The target was a rhodanese-related sulfurtransferase from Actinomycetes: MTEATITRLLAEARRGLDRLTPADAYVAQQGGALLVDVRREDQRERFGAPPGALPIDLTILEWRLDPTSPWRLPLAVAGLRPVVFCQEGFSSSLAAARLQALGLTGATDIDGGFGAWAAAGLPVADTLPERVF

The starting binder was an antibody Fv: VH: QVQLVQSGSELKKPGASVKVSCKASEYTSTILAINWVKQAPGQGFEWMGWIFIKTGKPTYAQGFTGRFVFSLDTSVSTAYLQISSLKAEDTATYYCANWNNFKPDYWGQGTTVTVSS VL: DVVMTQTPPSLPVNPGEPASISCRSSQSLTSSSGNTYLHWYLQKPGQSPQLLIYKASNRYSGVPDRFSGSGSGTDFTLKISWVEAEDVGVYFCSQSLQLPYTFGGGTKLEIK

Computed backbone of the complex, before any changes:
């Protein structure tokens, strides 16, 4: 039985990541790391979000966080530590690996995604944050 | 390499207070929180909670929400554990530690607090 | 809270012989991605704990090859392929998947 190609690519992307448990991501956030929510808007509406997390669509993520991009967000400076999360912790690993390739060497993601964050009993906000376009 | 150096062991009577210090040789970007851990004699460890270095915000585990206070003095890179109204059951070695994602893993040498009449 | 149960509580071993210590958790410590948040510490007499193995099977920097960890889910093992006098102390497993962080009760390794 052969392994799916996406499974192998995911494992390869994760080898470079120092993935965080939800509790460790919360500690990192308190220390200045930026939680980046790449979930769909309907998932945020339905399930809520970590307080202070910044929602950014996956389709624009690299351009908004690359410190050398003319389209960067003001907070996208060298040394930014993005902690990316999706709902279950799969696509966020690929995104975090791409952010590392940009030179954001502290980029990582949340093991188990928002689902694990909520299950750990960490803070969840019901009010949706404004999306970054 | 960061080191966490704790204050010396103390002998106290029931009802007294104690303040244990935990000095980091330097606060680096890798020290985000100082954890406090209790080890009663002959027993394992209990996580007491943590204090975030950047904000000074403490969080306490259940069972440590009353008589226990975490604080910081960032001017001297020192975290504190204060225990008030000491009881015999507070007799333990108390450790400060930094192990965010276990890279790096730093523990202080421990401070033994003995509460006896 | 995640309960961590270690066996045996005491482990007398002849020098040069293997040792094996078991830890069982009340809940799975393995995430859906396969990461396992189980760690092993050694507390030598009179010292603070030192990390040996993190995430079930990864040796911490400076830890000899004779130490190895294995397991997933709820069942974990620390093995010492041959015991040396310097290995004397109390071994603890710990978990970092959920708050509060919790520890096993310890295994005291002694030379016969």
């Amino acid at each position: 039985m052969t392994e799916a190609t996406i499974t192998r690519l995911l494992a390869e992307a994760r080898r470079g990541l120092d993935r965080l448990t939800p509790a460790d991501a919360y500690v990192a956030q308190q220390g200045g790391a930026l939680l980046v929510d790449v979930r769909r808007e309907d998932q945020r509406e339905r399930f809520g979000a970590p307080p202070g997390a910044l929602p950014i669509d996956l389709t624009i993520l690299e351009w908004r966080l690359d410190p050398t991009s003319p389209w960067r967000l003001p907070l996208a400076v060298a040394g930014l530590r993005p902690v990316v999360f999706c709902q279950e912790g799969f696509s966020s690993s690929l995104a975090a690996a791409r952010l590392q390739a940009l030179g954001l060497t502290g980029a990582t993601d949340i093991d188990g995604g928002f689902g694990a964050w909520a299950a750990a009993g960490l803070p969840v906000a019901d009010t949706l944050p404004e999306r970054v376009f | 390499q960061v080191q966490l150096v704790q204050s010396g062991s103390e002998l106290k009577k029931p009802g007294a207070s104690v303040k244990v210090s935990c000095k980091a040789s330097e606060y680096t970007s890798t020290i985000l929180a100082i954890n406090w851990v209790k080890q009663a004699p002959g027993q394992g460890f209990e996580w007491m909670g943590w204090i975030f270095i950047k904000t000074g915000k403490p969080t306490y585990a259940q069972g440590f929400t009353g008589r226990f206070v975490f604080s910081l003095d960032t001017s001297v890179s020192t975290a504190y554990l204060q225990i008030s109204s000491l009881k015999a059951e507070d007799t333990a070695t108390y450790y400060c530690a930094n192990w965010n994602n276990f890279k790096p893993d730093y523990w202080g040498q421990g401070t033994t607090v003995t509460v006896s009449s | 809270d995640v309960v961590m149960t270690q066996t045996p509580p005491s482990l007398p071993v002849n020098p040069g012989e293997p040792a094996s210590i078991s830890c069982r958790s009340s809940q799975s410590l393995t995430s859906s991605s396969g990461n396992t948040y189980l760690h092993w510490y050694l507390q030598k007499p009179g010292q603070s704990p030192q990390l040996l193995i993190y995430k079930a099977s990864n040796r911490y920097s400076g830890v000899p090859d004779r130490f190895s960890g294995s397991g997933s889910g709820t069942d974990f093992t620390l093995k010492i392929s041959w015991v040396e006098a310097e290995d004397v102390g109390v071994y603890f497993c710990s978990q970092s998947l959920q708050l509060p962080y919790t520890f096993g009760g310890g295994t005291k390794l002694e030379i016969k």

In the starting model, the heavy chain covered a helical patch at target Y26, V27, Q30 and G31, and reached D18 and L20 with CDR-H3. The light chain's CDR-L1 gathered hydrogen bonds around target D111, while CDR-L3 rested on A23. Binder residues are prefixed H: or L: and numbered sequentially along each chain, and unprefixed residues are the target's. All structures and binding outcomes here were computed, and none was measured.

The first mutant, H:I31L/L:S31T, was predicted to strengthen binding. In CDR-L1, L:T31 kept the serine's hydrogen bond to D111 and added packing against it, plausibly through its extra methyl group. H:31 had no lasting target contact with either side chain. The pair became the working design.

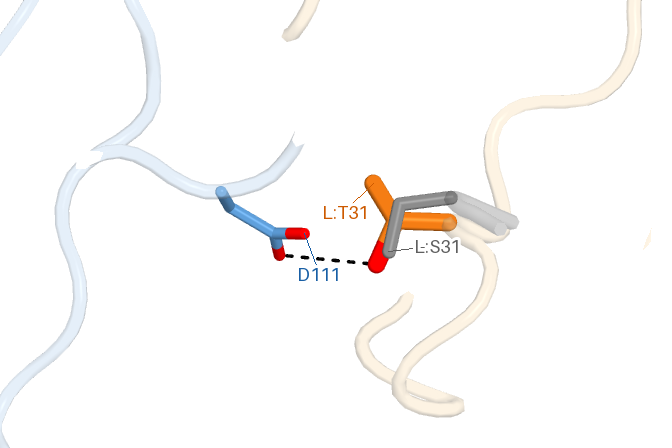
L:S31T beside target D111, with the old side chain gray, the new one orange and target residues blue. Dashes in these pictures mark polar contacts in a single prediction; the discussion ignores those that don't recur across predictions.

With H:G56R/L:Q98L, predicted affinity rose sharply. In CDR-L3, glutamine had only grazed A119, whereas leucine packed against A120, a nonpolar surface suited to an aliphatic side chain. H:56 stayed clear of the target before and after. The contacts pointed to leucine, although its effect was not isolated, and both mutations were carried forward.

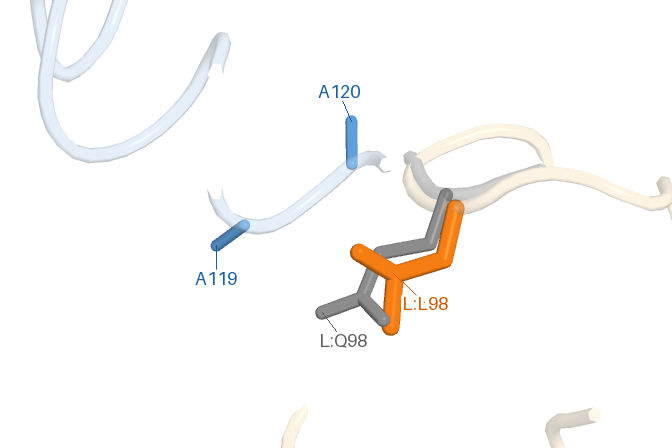
L:Q98L with target A119 and A120.

H:F52Y/H:K54H made the modelled interface deteriorate badly. In CDR-H2, H:F52 had lain against Y26, V27 and Q30, and H:K54 against G31. The mutant could not be placed with confidence, so it was unclear whether the added hydroxyl or the histidine ring was the obstacle.

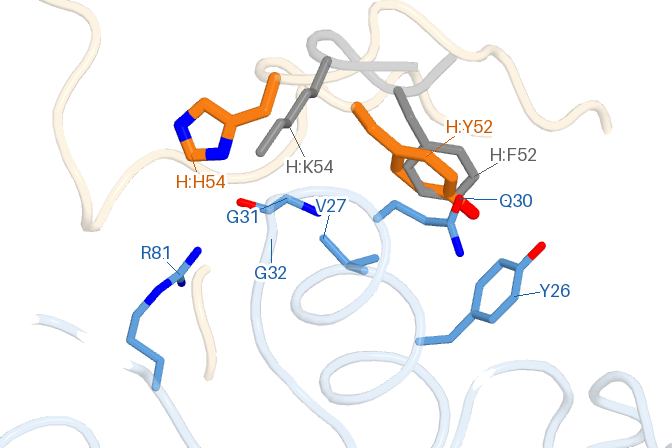
H:F52Y/H:K54H with target Y26, V27, Q30 and G31.

H:L32H/L:L98W was predicted to weaken binding greatly. It removed two leucine contacts, from CDR-H1 to V27 and from CDR-L3 to A120, and yielded no reliable pose. A polar ring may have suited the valine poorly, or tryptophan may have been too bulky beside the alanine.

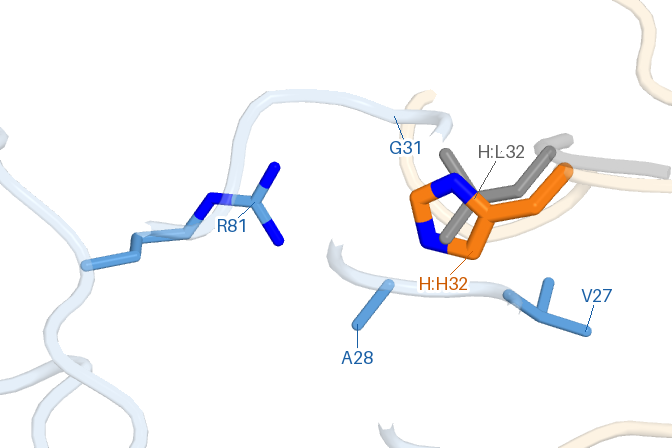
H:L32H near target V27, A28 and G31.

Predicted affinity fell steeply for H:F52I/H:N101K. Isoleucine still touched V27 and Q30 but lost Y26. In CDR-H3, lysine traded the asparagine's hydrogen bond to D18 and packing on L20 for a salt bridge and packing with D18, while H:W50 gained contact with A23. These gains apparently did not make up for the lost aromatic and L20 contacts.

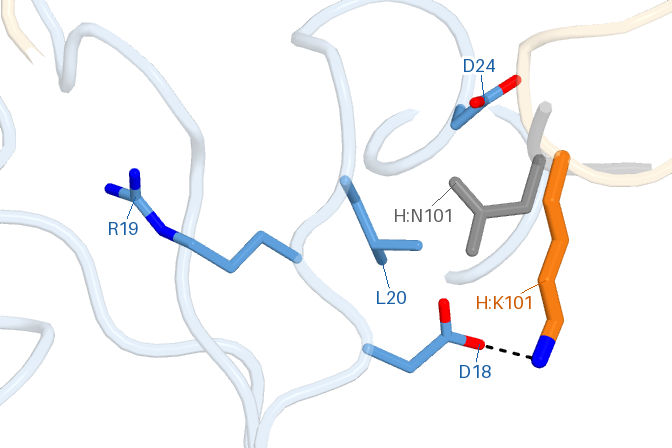
H:N101K with target D18, R19, L20 and D24.

Under L:S32L/L:L98F, the modelled interface deteriorated markedly. L:S32 had brushed E88 and F90, and L:L98 had packed on A120, but neither larger replacement held a steady contact. The binder shifted and H:N101 lost L20, suggesting that the added bulk did not fit the earlier arrangement.

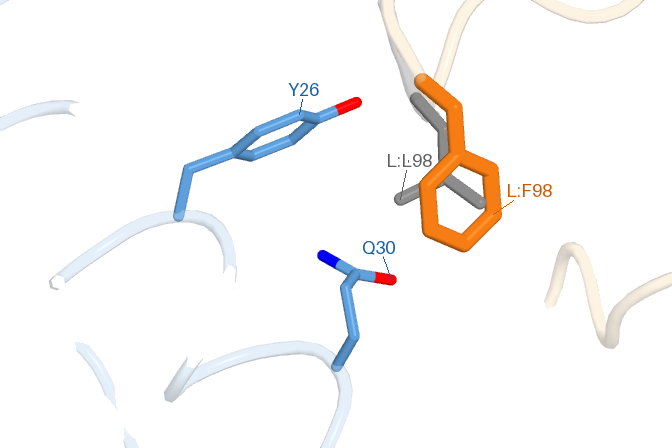
L:L98F with target Y26 and Q30, the old binder laid onto the new pose.

H:K57R/L:N35S brought a large fall in predicted affinity and left the pose uncertain. H:K57 in CDR-H2 had only skimmed Y26, while L:N35 in CDR-L1 had hydrogen-bonded to D111. Serine may have been too short to reach that carboxylate, though arginine could also have contributed.

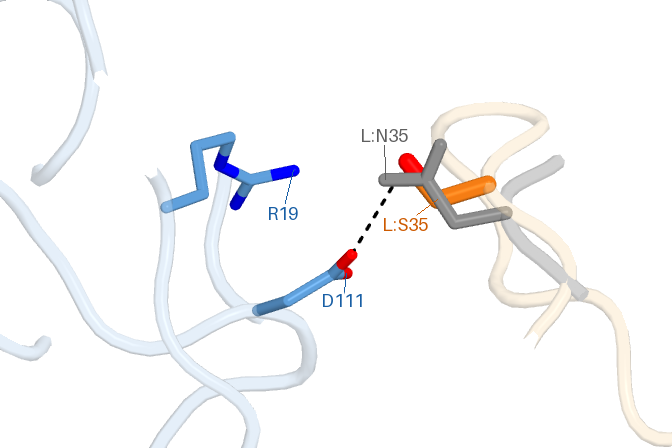
L:N35S with target R19 and D111.

For H:F52Y/H:K57A, binding was predicted to weaken severely, with no dependable pose. Alanine removed only a marginal contact with Y26. Both mutants carrying H:Y52 had now fared similarly, hinting that a hydroxyl was unwelcome against Y26, V27 and Q30, but neither tested it alone.

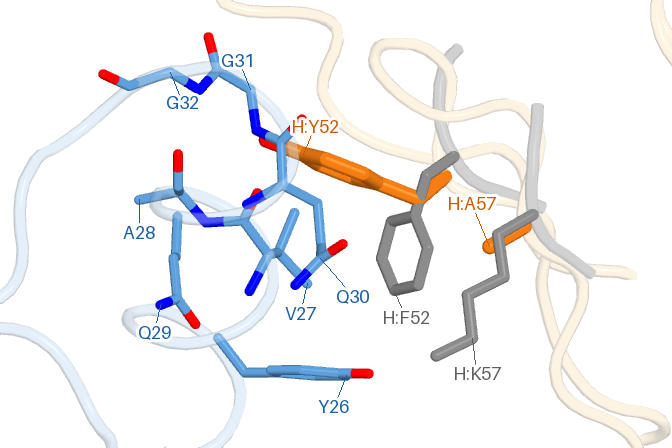
H:F52Y/H:K57A near target Y26, V27 and Q30, the mutant laid onto the earlier design's pose.

The modelled interface improved with H:N101S/L:A56V. Serine gave up the asparagine's contacts with D18 and L20 and instead made hydrogen bonds to D24, one involving backbone. A short hydroxyl side chain seemed well matched to this helical aspartate. L:56 in CDR-L2 had no stable target contact in either form. This mutant became the working design.

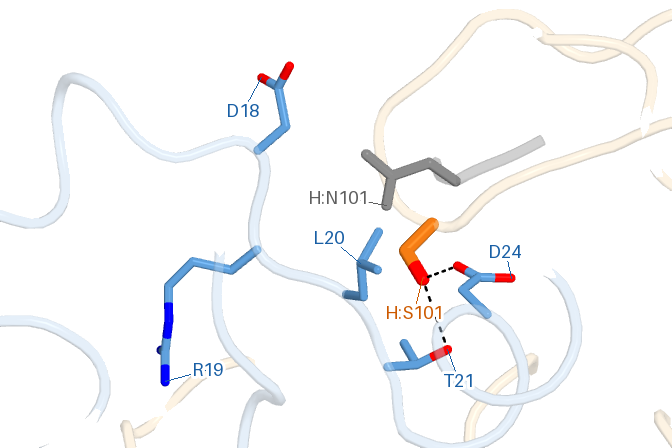
H:N101S with target D18, L20, T21 and D24.

H:F52S/L:Y101Q lowered predicted affinity drastically. It stripped one aromatic ring from Y26, V27 and Q30, and another, in CDR-L3, from A23. No trustworthy pose emerged, probably because smaller polar side chains could not cover these largely nonpolar surfaces.

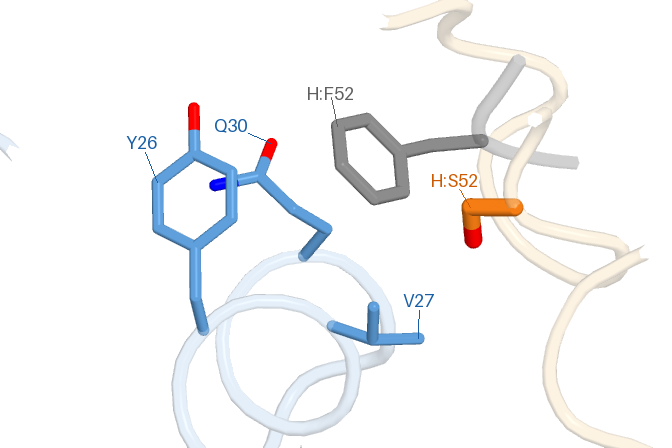
H:F52S with target Y26, V27 and Q30.

H:K57D/L:L99I was predicted to weaken binding substantially. In the working design, L:L99 packed on L122 and made a backbone-to-backbone hydrogen bond with A120. Isoleucine branches closer to the backbone and might have disturbed that pairing, while aspartate reversed the charge beside Y26. Without a credible pose, neither explanation could be preferred.

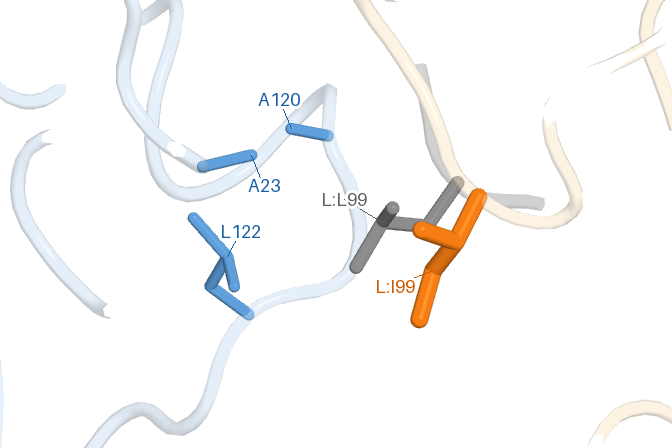
L:L99I with target A23, A120 and L122, the mutant laid onto the earlier design's pose.

The modelled interface deteriorated heavily with H:S29D/L:L98A. L:L98 had by now covered both A119 and A120, but alanine scarcely reached A120, and L:S32 lost its packing on F90. H:29 in CDR-H1 made no steady contact either way. Together with the aromatic replacements, this suggested that L:98 needed a medium-sized aliphatic group.

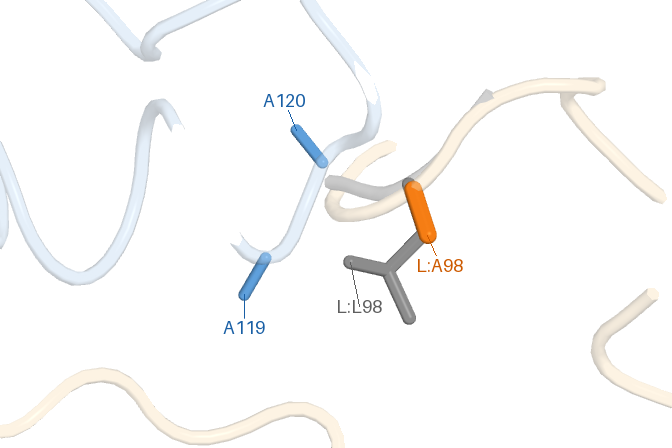
L:L98A with target A119 and A120.

Predicted affinity fell a long way with L:Y37F/L:Y101F, and the binder could not be positioned reliably. L:Y37 in CDR-L1 had packed on T21 and D111 and hydrogen-bonded to D111, while L:Y101 had packed on A23. Only two hydroxyls were removed, making the bond to D111 the likeliest loss to matter.

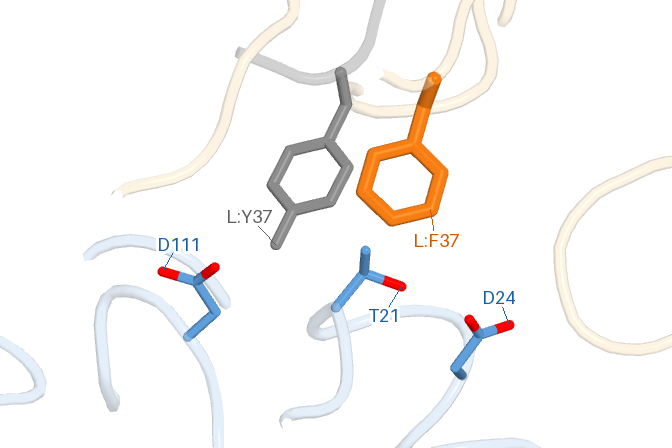
L:Y37F with target T21, D24 and D111.

H:N100D/L:S33G left predicted affinity essentially unchanged. In CDR-H3, an asparagine that had grazed D24 became a negative charge close to it. In CDR-L1, glycine lost the serine's hydrogen bonds to R19 and D111, keeping only faint contact with them and R14. Both changes looked unfavorable, so the contacts did not explain the result. The working design was retained.

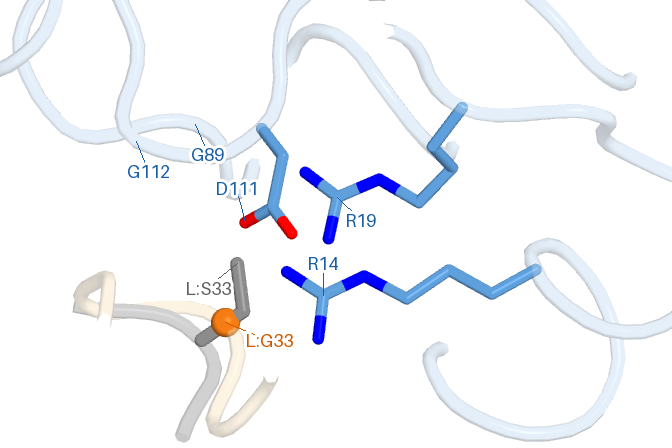
L:S33G with target R14, R19 and D111.

H:S101A/L:S32Q was predicted to weaken binding considerably. Alanine lost both hydrogen bonds to D24 and barely met it. L:S32 had been bonding to the backbone of E88 and packing on F90, whereas glutamine packed on both without the bond. Polar anchoring thus disappeared at two places, and either could have been responsible.

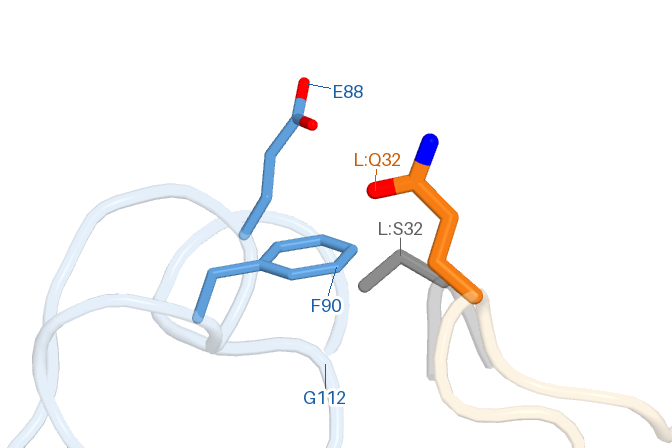
L:S32Q with target E88, F90 and G112.

With H:S29Y/L:S32P, the modelled interface deteriorated sharply and no convincing pose remained. H:S29 had no lasting contact to lose, though tyrosine added bulk. Proline, which has neither a hydroxyl nor a backbone NH, probably forfeited the bond to E88 and may have reshaped CDR-L1.

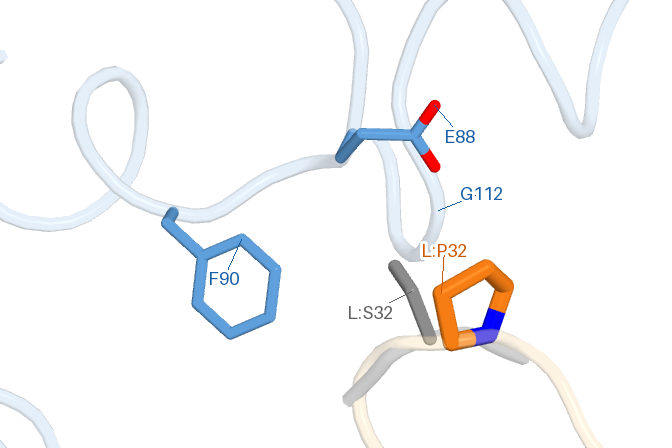
L:S32P with target E88, F90 and G112, the mutant laid onto the earlier design's pose.

L:Y37R/L:Y101N caused a large drop in predicted affinity, again without a reliable pose. Arginine could in principle have paired with D111, but it lacked the ring that had lain against T21, and asparagine removed the ring over A23. A complementary charge apparently could not compensate for losing both tyrosines.

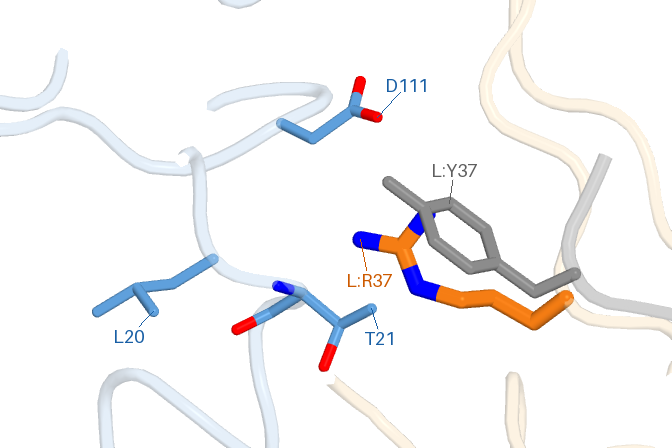
L:Y37R with target L20, T21 and D111, the mutant laid onto the earlier design's pose.

The best design overall combined H:I31L/H:G56R/H:N101S with L:S31T/L:A56V/L:Q98L, and its predicted affinity was far above that of the start: VH: QVQLVQSGSELKKPGASVKVSCKASEYTSTLLAINWVKQAPGQGFEWMGWIFIKTRKPTYAQGFTGRFVFSLDTSVSTAYLQISSLKAEDTATYYCANWNSFKPDYWGQGTTVTVSS VL: DVVMTQTPPSLPVNPGEPASISCRSSQSLTTSSGNTYLHWYLQKPGQSPQLLIYKVSNRYSGVPDRFSGSGSGTDFTLKISWVEAEDVGVYFCSQSLLLPYTFGGGTKLEIK

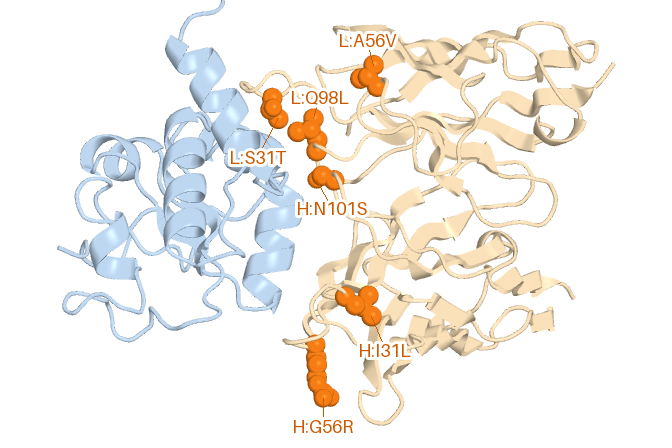
The whole final complex, with the target pale blue, the binder pale orange and side chains that differ from the start as orange spheres.

Because mutations always came in pairs, the preferences at single positions remained inferences. On the Y26, V27 and Q30 patch, the predictions favored nonpolar cover from H:L32, H:W50 and especially H:F52, with H:K54 against G31. Along A119, A120 and L122 they favored leucines at L:98 and L:99, with L:Y101 over A23.

At the acidic residues, the predictions favored well-placed neutral hydrogen-bond donors. L:T31, L:N35 and L:Y37 surrounded D111, H:S101 engaged D24, and L:S32 met the E88 backbone beside F90. H:K103 added a salt bridge to D18 in the final model, while the bonds from L:S33 appeared more dispensable.

The predictions argued against tyrosine or smaller residues at H:52, aromatics or alanine at L:98, larger residues or proline at L:32, and replacing the two light-chain tyrosines together. Mutants that introduced a positive charge beside an aspartate also fared poorly, so the models favored preserving close packing and hydrogen bonds over trading them for charge.